# A minibinder interface on a Sphingobacteriaceae PIN domain

The target was a PIN domain-containing protein from Sphingobacteriaceae.

Target sequence: MSGNVIFDTNIVIYLSKKLLAPEKVFTENIMYSISIISKMELLGYAFNSNLEENYISDLIDSLNVVPLNDAVVNMTISIRKNNRIKLPDAIIYATAQVMNGKLLTNNISDFEKLNGSVELFNPLNS

Starting binder sequence: MSKKEILNRLSKIMIKLSIAMLEVAQSSSENKEAYEALSEAYRAVAKEYKVLYKEYQEEEKKQ

The predicted pose of the binder on its target:
């Protein structure tokens, strides 16, 4: 039962658009997390309505928001030295790696190429 | 009731609240009062879930 799950930014977007059911994402009784970079991306979007924005904010507040601490920063630098990957994705993957967690993403191919130890799971295919 | 059982019940309640909140947020009526009531409940449950999960996790580490 103990474990860490980190969401890619798009997982939260898909929840807010009803493209992904919460029952397919929140399958374990654990602490679900996102990177602070994902929070910035999510709340920096132009939403269709104030209530949709409030929903995203409430969802983020229920999650564990992981900061850019020294461990995440150093891991991000290492990943980017060895791989062609966008900075936000590198931060998200580094966050999952530092936490020894599973990364939920619909973009498996973007992260598979890193050949790292982070378990990847696409909740859209389950 | 164990901490594990309480966490399971809180998680199921949060899922139901999350679904209801999204449905209200996307409705054409934009019932702000209904959303705020659901959101208040959701935030309260989420806060207690986090506290209880950390306590549960600490107990698991001692074993």
């Amino acid at each position: 039962m103990s474990g860490n799950v980190i969401f890619d930014t798009n997982i939260v977007i898909y929840l807010s658009k009803k493209l992904l059911a919460p029952e397919k994402v929140f399958t374990e009784n654990i602490m679900y997390s996102i990177s602070i970079i994902s929070k910035m991306e999510l709340l920096g979007y132009a939403f269709n309505s104030n209530l949709e924005e409030n929903y995203i904010s409430d969802l983020i507040d229920s999650l564990n928001v992981v900061p850019l601490n020294d461990a995440v920063v150093n891991m991000t630098i290492s990943i980017r030295k060895n791989n062609r990957i966008k900075l936000p994705d590198a931060i998200i993957y580094a966050t999952a790696q530092v936490m020894n967690g599973k990364l939920l993403t619909n973009n498996i191919s973007d992260f598979e190429k890193l050949n790292g130890s982070v378990e990847l799971f696409n909740p859209l295919n389950s | 009731m164990s901490k594990k059982e309480i966490l399971n019940r809180l998680s199921k309640i949060m899922i139901k609240l999350s679904i209801a909140m999204l449905e209200v947020a996307q409705s054409s009526s934009e019932n702000k009062e209904a959303y705020e009531a659901l959101s208040e409940a959701y935030r309260a449950v989420a806060k207690e879930y986090k506290v209880l999960y950390k306590e549960y996790q600490e107990e698991e580490k001692k074993q």

All structures and effects on binding described here were computed, and none has been tested by experiment.

## Helix 2 against target D58 and S62

The first variant carried A46N, in binder helix 2, and the predicted verdict was reduced binding. Asparagine rested against target S62 as alanine had, but nearby binder K50 lost its hydrogen bond to the backbone of target L63. The larger, polar side chain may have fitted poorly where the two proteins lay close. The starting design remained the template, the best design so far and the basis for the next change.

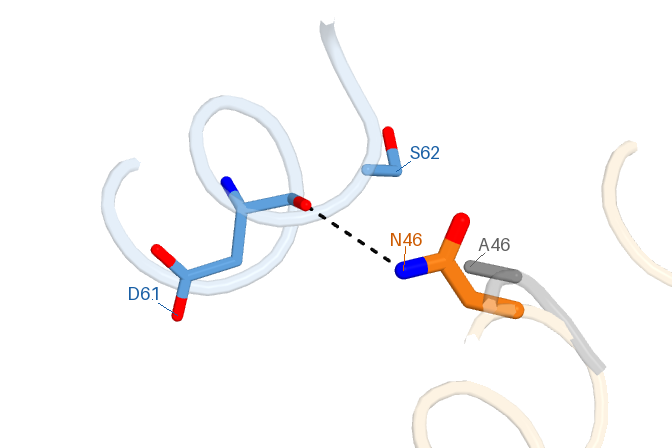
Binder change A46N beside target D61 and S62, with the old side chain in gray, the new one in orange and target residues in blue. In every panel, a dashed line is a polar contact in that particular model; only those that persist from model to model count as bonds in the text.

In comparison to the template, the binder carrying Y42F showed a predicted gain in affinity. On helix 2, tyrosine had packed against target D58 and S62 and hydrogen-bonded to S62. Phenylalanine kept the packing without the bond. A hydroxyl must shed water to enter an interface, and this one perhaps cost more than its bond returned. Y42F became part of the template.

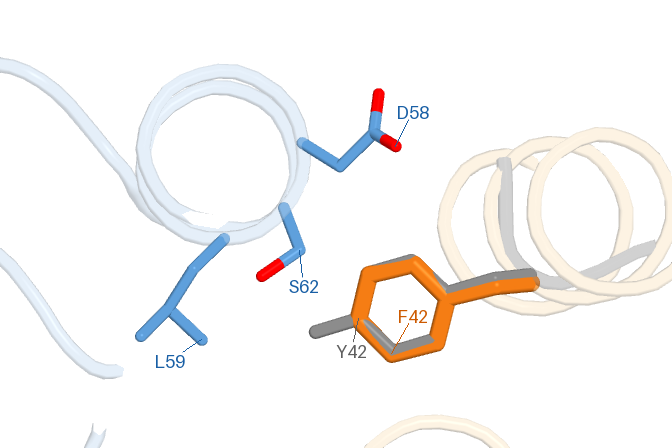
Binder change Y42F with target D58, L59 and S62.

With F42V in place, modeled binding was far weaker than for the template. No reliable bound arrangement emerged, so the new contacts could not be read. Valine is short, branches close to the backbone and is less suited to a helix, and it probably could not replace the ring against target D58 and S62. F42 was retained.

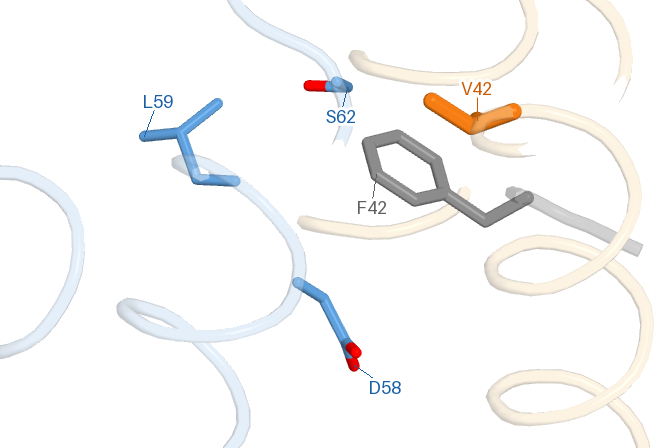
Binder change F42V with target D58, L59 and S62.

## The two ends of the interface

The computed verdict on N8W and A25L, made together in helix 1, was greatly reduced binding. Binder W8 still lay against target N29 but lacked the asparagine's hydrogen bond to it, while binder L25 reached beyond target L51 to E52 and Y55. The backbone of binder K4 gained a bond to target N29. However, binder I15 left target E23, and binder Q26 and Y35 lost their bonds to the target backbone at S16 and N54, respectively. The added bulk may have shifted the binder, though neither change could be blamed alone. Both were dropped.

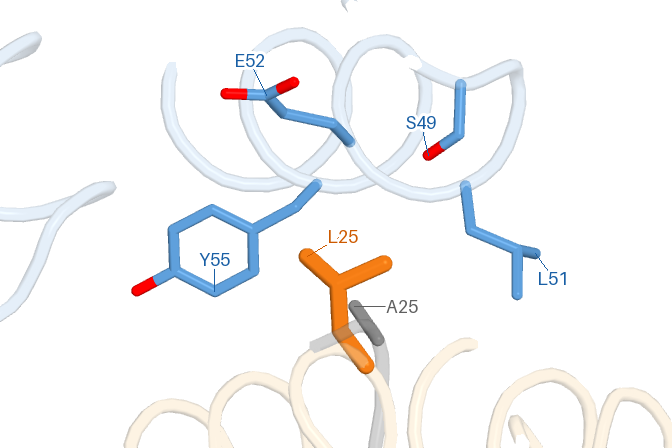
Binder change A25L with target S49, L51, E52 and Y55.

Compared with the template, the Y53S variant showed essentially no change in predicted affinity. Late in helix 2, tyrosine had covered target I30 and M31, whereas serine only grazed M31. Binder Y56 also lost contact with target M1, and binder I15 picked up target P22. The large ring appeared dispensable, but removing it offered no advantage and the template kept Y53.

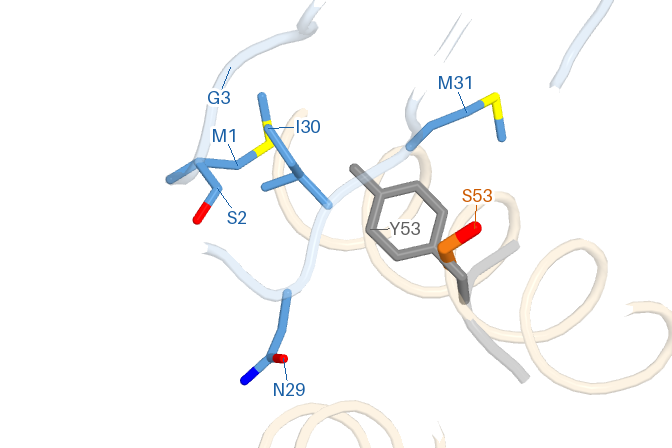
Binder change Y53S near target M1, N29, I30 and M31.

## Helix 2 around target D58

With Y35I in place, binding was expected to be far weaker than for the template. Binder Y35 had packed against target L51, N54 and Y55, with hydrogen bonds to D58 and to the backbone of N54 and Y55. The variant could not be placed on the target with confidence. Isoleucine is hydrophobic but has neither the broad ring nor the hydroxyl, and either loss could have mattered. Y35 stayed.

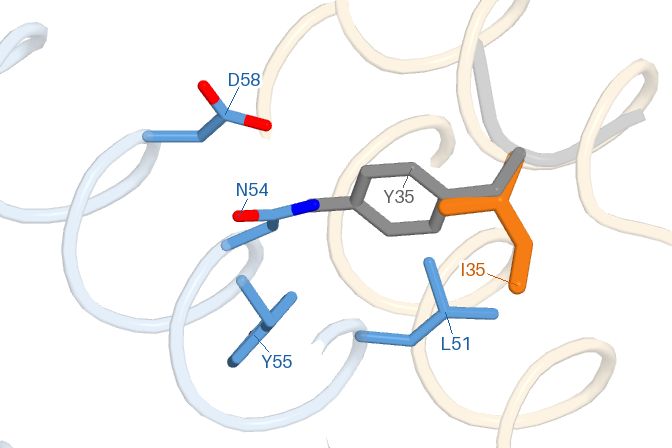
Binder change Y35I, laid onto the earlier design's pose, with target L51, N54, Y55 and D58.

For S39N, one helical turn along, the predicted verdict was sharply reduced binding. Serine had hydrogen-bonded to target D58, and the variant gave no dependable complex. Asparagine can also donate a hydrogen bond, so the likely difficulty was its greater size or different geometry. The change was discarded.

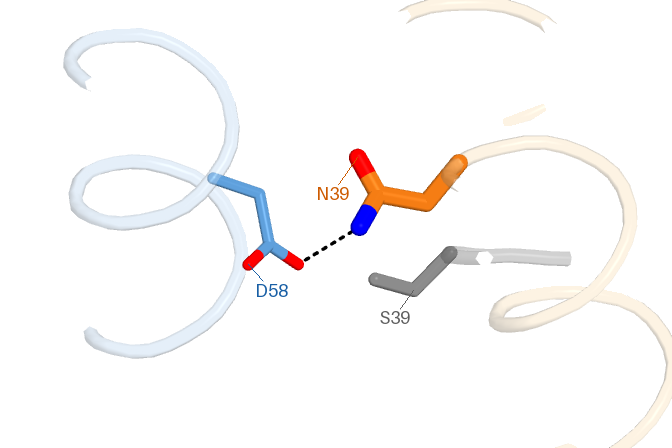
Binder change S39N with target D58.

Relative to the template, the binder carrying F42L and R43P showed a large loss of computed affinity. Binder F42 had lain against target D58 and S62, and binder R43 had formed a salt bridge with that same aspartate. The variant's binding mode was uncertain. Proline removes the positive charge and tends to break helices, while leucine lacks the flat ring, but their effects were not separated. Neither was kept.

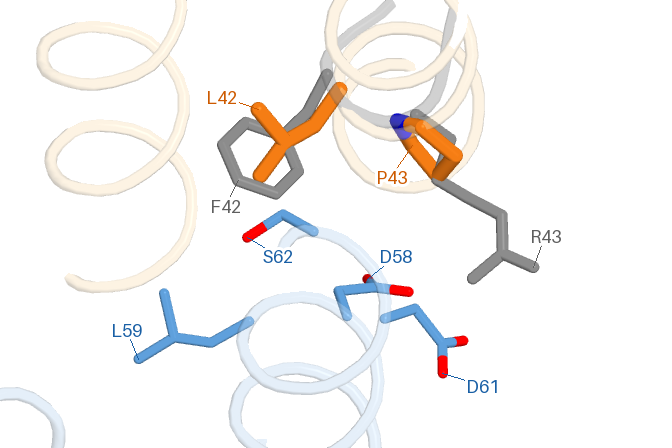
Binder changes F42L and R43P, laid onto the earlier design's pose, with target D58, L59, D61 and S62.

## The face of helix 1

With L22M in place, predicted binding was much weaker than for the template. Leucine had fitted against target S16, K18 and Y55. Methionine kept K18 and Y55 but lost S16, and binder K32 came away from target L51. Both side chains are hydrophobic, which suggested that leucine's branched shape suited this site better than a flexible, straight chain. L22 was retained.

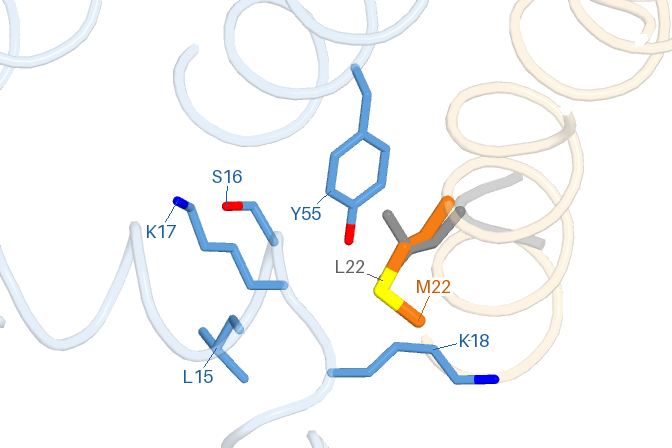
Binder change L22M among target L15, S16, K17, K18 and Y55.

The modeled verdict on S11R together with Q26R was improved binding. Binder S11 had only brushed target N29, whereas R11 lay against target F26 and Y32 and hydrogen-bonded to the backbone of I30. At binder position 26, arginine gave up glutamine's bond to the target S16 backbone and packed against target K17 as well as K18. Arginine can lie along aromatic rings while its tip donates hydrogen bonds, a plausible source of the gain, although neither change was tested alone. Both joined Y42F in the template.

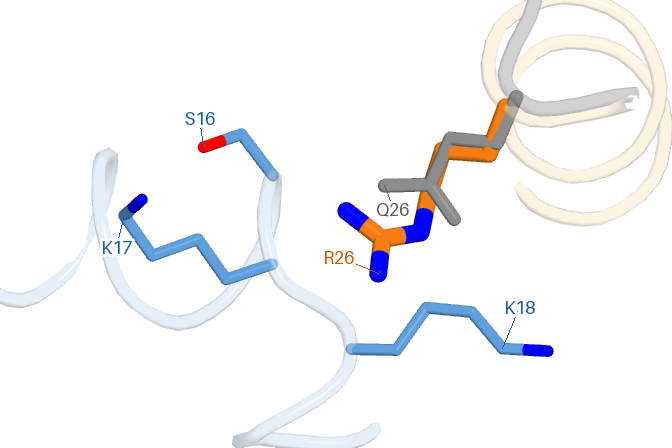
Binder change Q26R with target S16, K17 and K18.

In comparison to this new template, the S18N variant showed about the same predicted affinity. Serine had made only glancing contact with target P22 and Y55. Asparagine packed against both and hydrogen-bonded to Y55. Binder R26 also gained a bond to the target S16 backbone, while binder K32 lost target L51. The added bonds may simply have replaced bonds to water, and the change was not adopted.

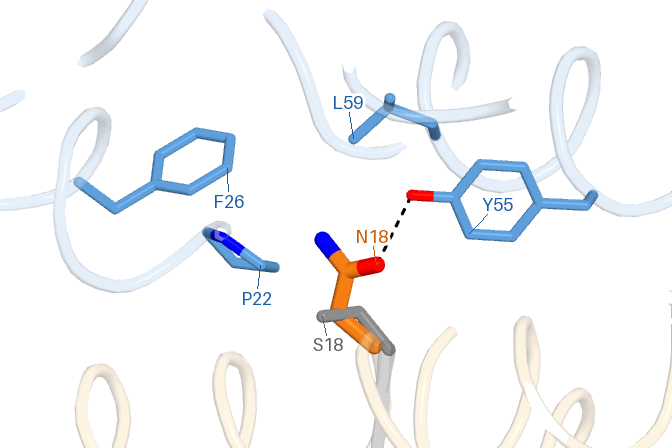
Binder change S18N with target P22, F26, Y55 and L59.

With R9E and E23D in place, computed binding stayed about level with the template. Binder position 9 had no lasting target contact before or after. Binder D23 formed a salt bridge with target K18, which the glutamate had scarcely reached. Salt bridges exposed to water often contribute little, as may have been the case here. The template was unchanged.

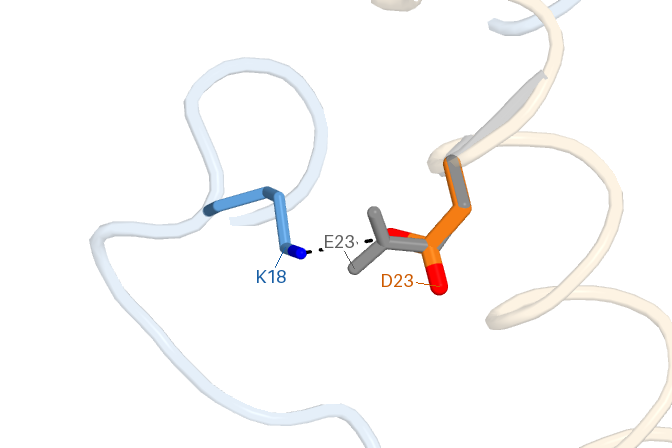
Binder change E23D with target K18.

## Contacts near target F26, L51 and S62

The predicted verdict on I15L combined with A46N was greatly reduced binding. On helix 1, leucine kept isoleucine's contact with target F26 but exchanged target E23 for P22. Binder N46 still met target S62. Elsewhere, binder R11 lost its packing against target F26, binder F42 against target D58, and binder Y49 against target N29. New hydrogen bonds from binder S18 and Y49, to target Y55 and N29 respectively, apparently did not compensate. A46N had already been unfavorable alone, so the loss could not be assigned simply to I15L. Both were dropped.

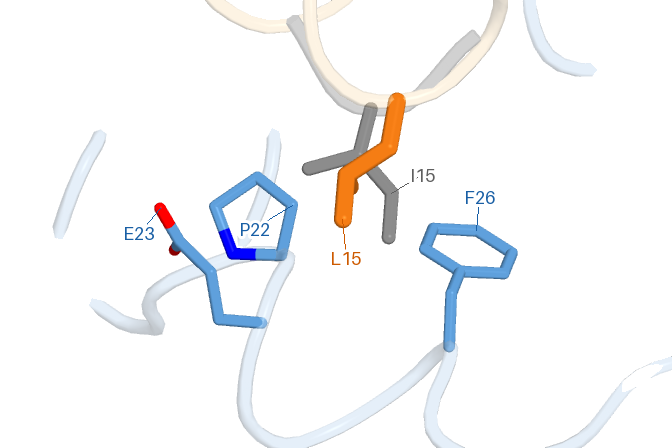
Binder change I15L with target P22, E23 and F26.

Against the template, the binder carrying I15L and E30G showed a loss of modeled affinity. Binder L15 again traded target E23 for P22. In the binder's loop, E30 had lightly touched target S49 and L51, and glycine kept only the faint L51 contact. Binder R11 left target F26 and Y32 as packing partners and lost its bond to the target I30 backbone, bonding instead to target N29 and the F26 backbone. Binder L7 gained contact with target N29. R11 was disturbed in both I15L variants, hinting that isoleucine helped position it, though glycine may also have loosened the loop. Neither change was carried forward.

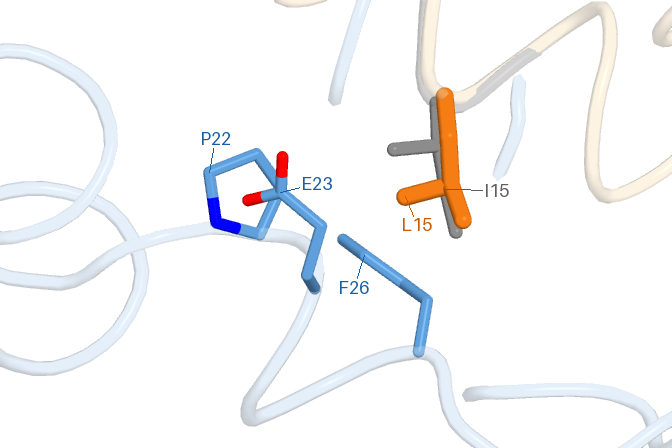
Binder change I15L beside target P22, E23 and F26.

With A25V in place, expected binding was about the same as for the template. Near the end of helix 1, valine kept alanine's contact with target L51 and added E52, while binder K32 lost its contact with that leucine. The site seemed to accept a little more bulk without benefiting from it, and A25 stayed.

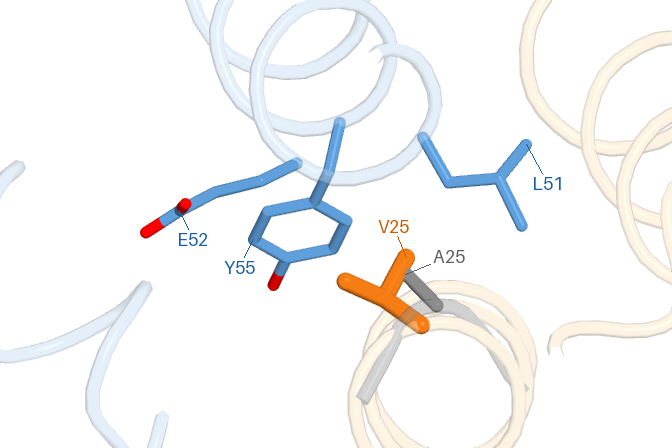
Binder change A25V with target L51, E52 and Y55.

The computed verdict on A46N, now made alone in the current template, was reduced binding. Contact with target S62 persisted, but binder K50 lost its bond to the target L63 backbone, as in the first variant. Binder Y49 also lost its packing against target N29 and I30, and a new salt bridge between binder R26 and target E52 did not appear to offset this. The result again suggested a poor fit for asparagine, and A46 was kept.

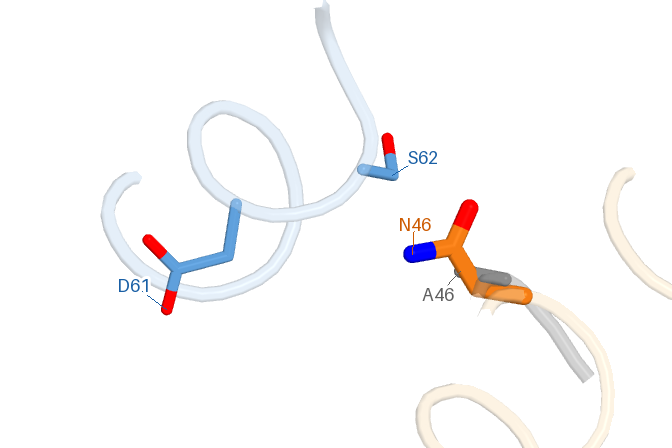
Binder change A46N with target D61 and S62.

## The interface as a whole

The best design carried S11R, Q26R and Y42F. It was predicted to bind better than the starting binder, and its interface was modeled with confidence.

Final binder sequence: MSKKEILNRLRKIMIKLSIAMLEVARSSSENKEAYEALSEAFRAVAKEYKVLYKEYQEEEKKQ

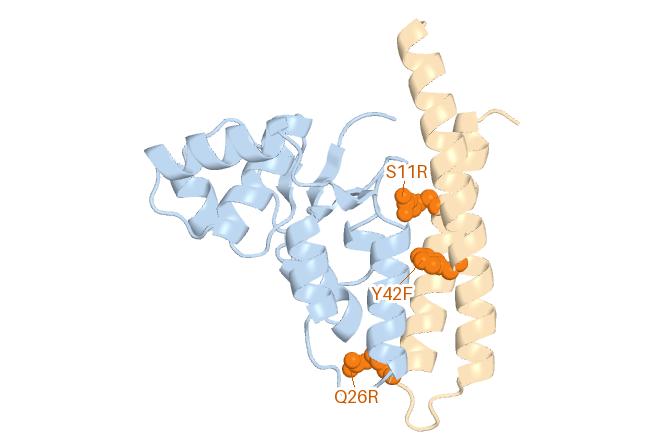
The whole final complex, with the target in pale blue, the binder in pale orange and side chains that differ from the start as orange spheres.

On helix 2, the predictions favored a close fit around target D58 and S62. That meant a ring with a hydrogen-bonding hydroxyl at binder Y35, a small donor at S39, a plain aromatic ring at F42 and a small side chain at A46. Binder R43 supplied a positive charge opposite target D58, though it was never changed alone. Binder Y49 and K50 bonded to the target backbone and were not varied.

On helix 1, the predictions favored leucine at binder position 22, against target S16, K18 and Y55, and, less certainly, isoleucine at binder position 15, against target E23 and F26. They also favored arginines at binder positions 11 and 26 as a pair. Binder positions 9, 18, 23 and 53 tolerated the changes tried, as did position 25 with valine, and extra contacts alone did not ensure a predicted gain.

The predictions argued against isoleucine at binder position 35, valine at 42, asparagine at 39 or 46, and methionine at 22. They also disfavored the bulky N8W and A25L pair, F42L with a proline at 43, and both combinations containing I15L. At the central positions, they favored matching side-chain shape as well as polarity.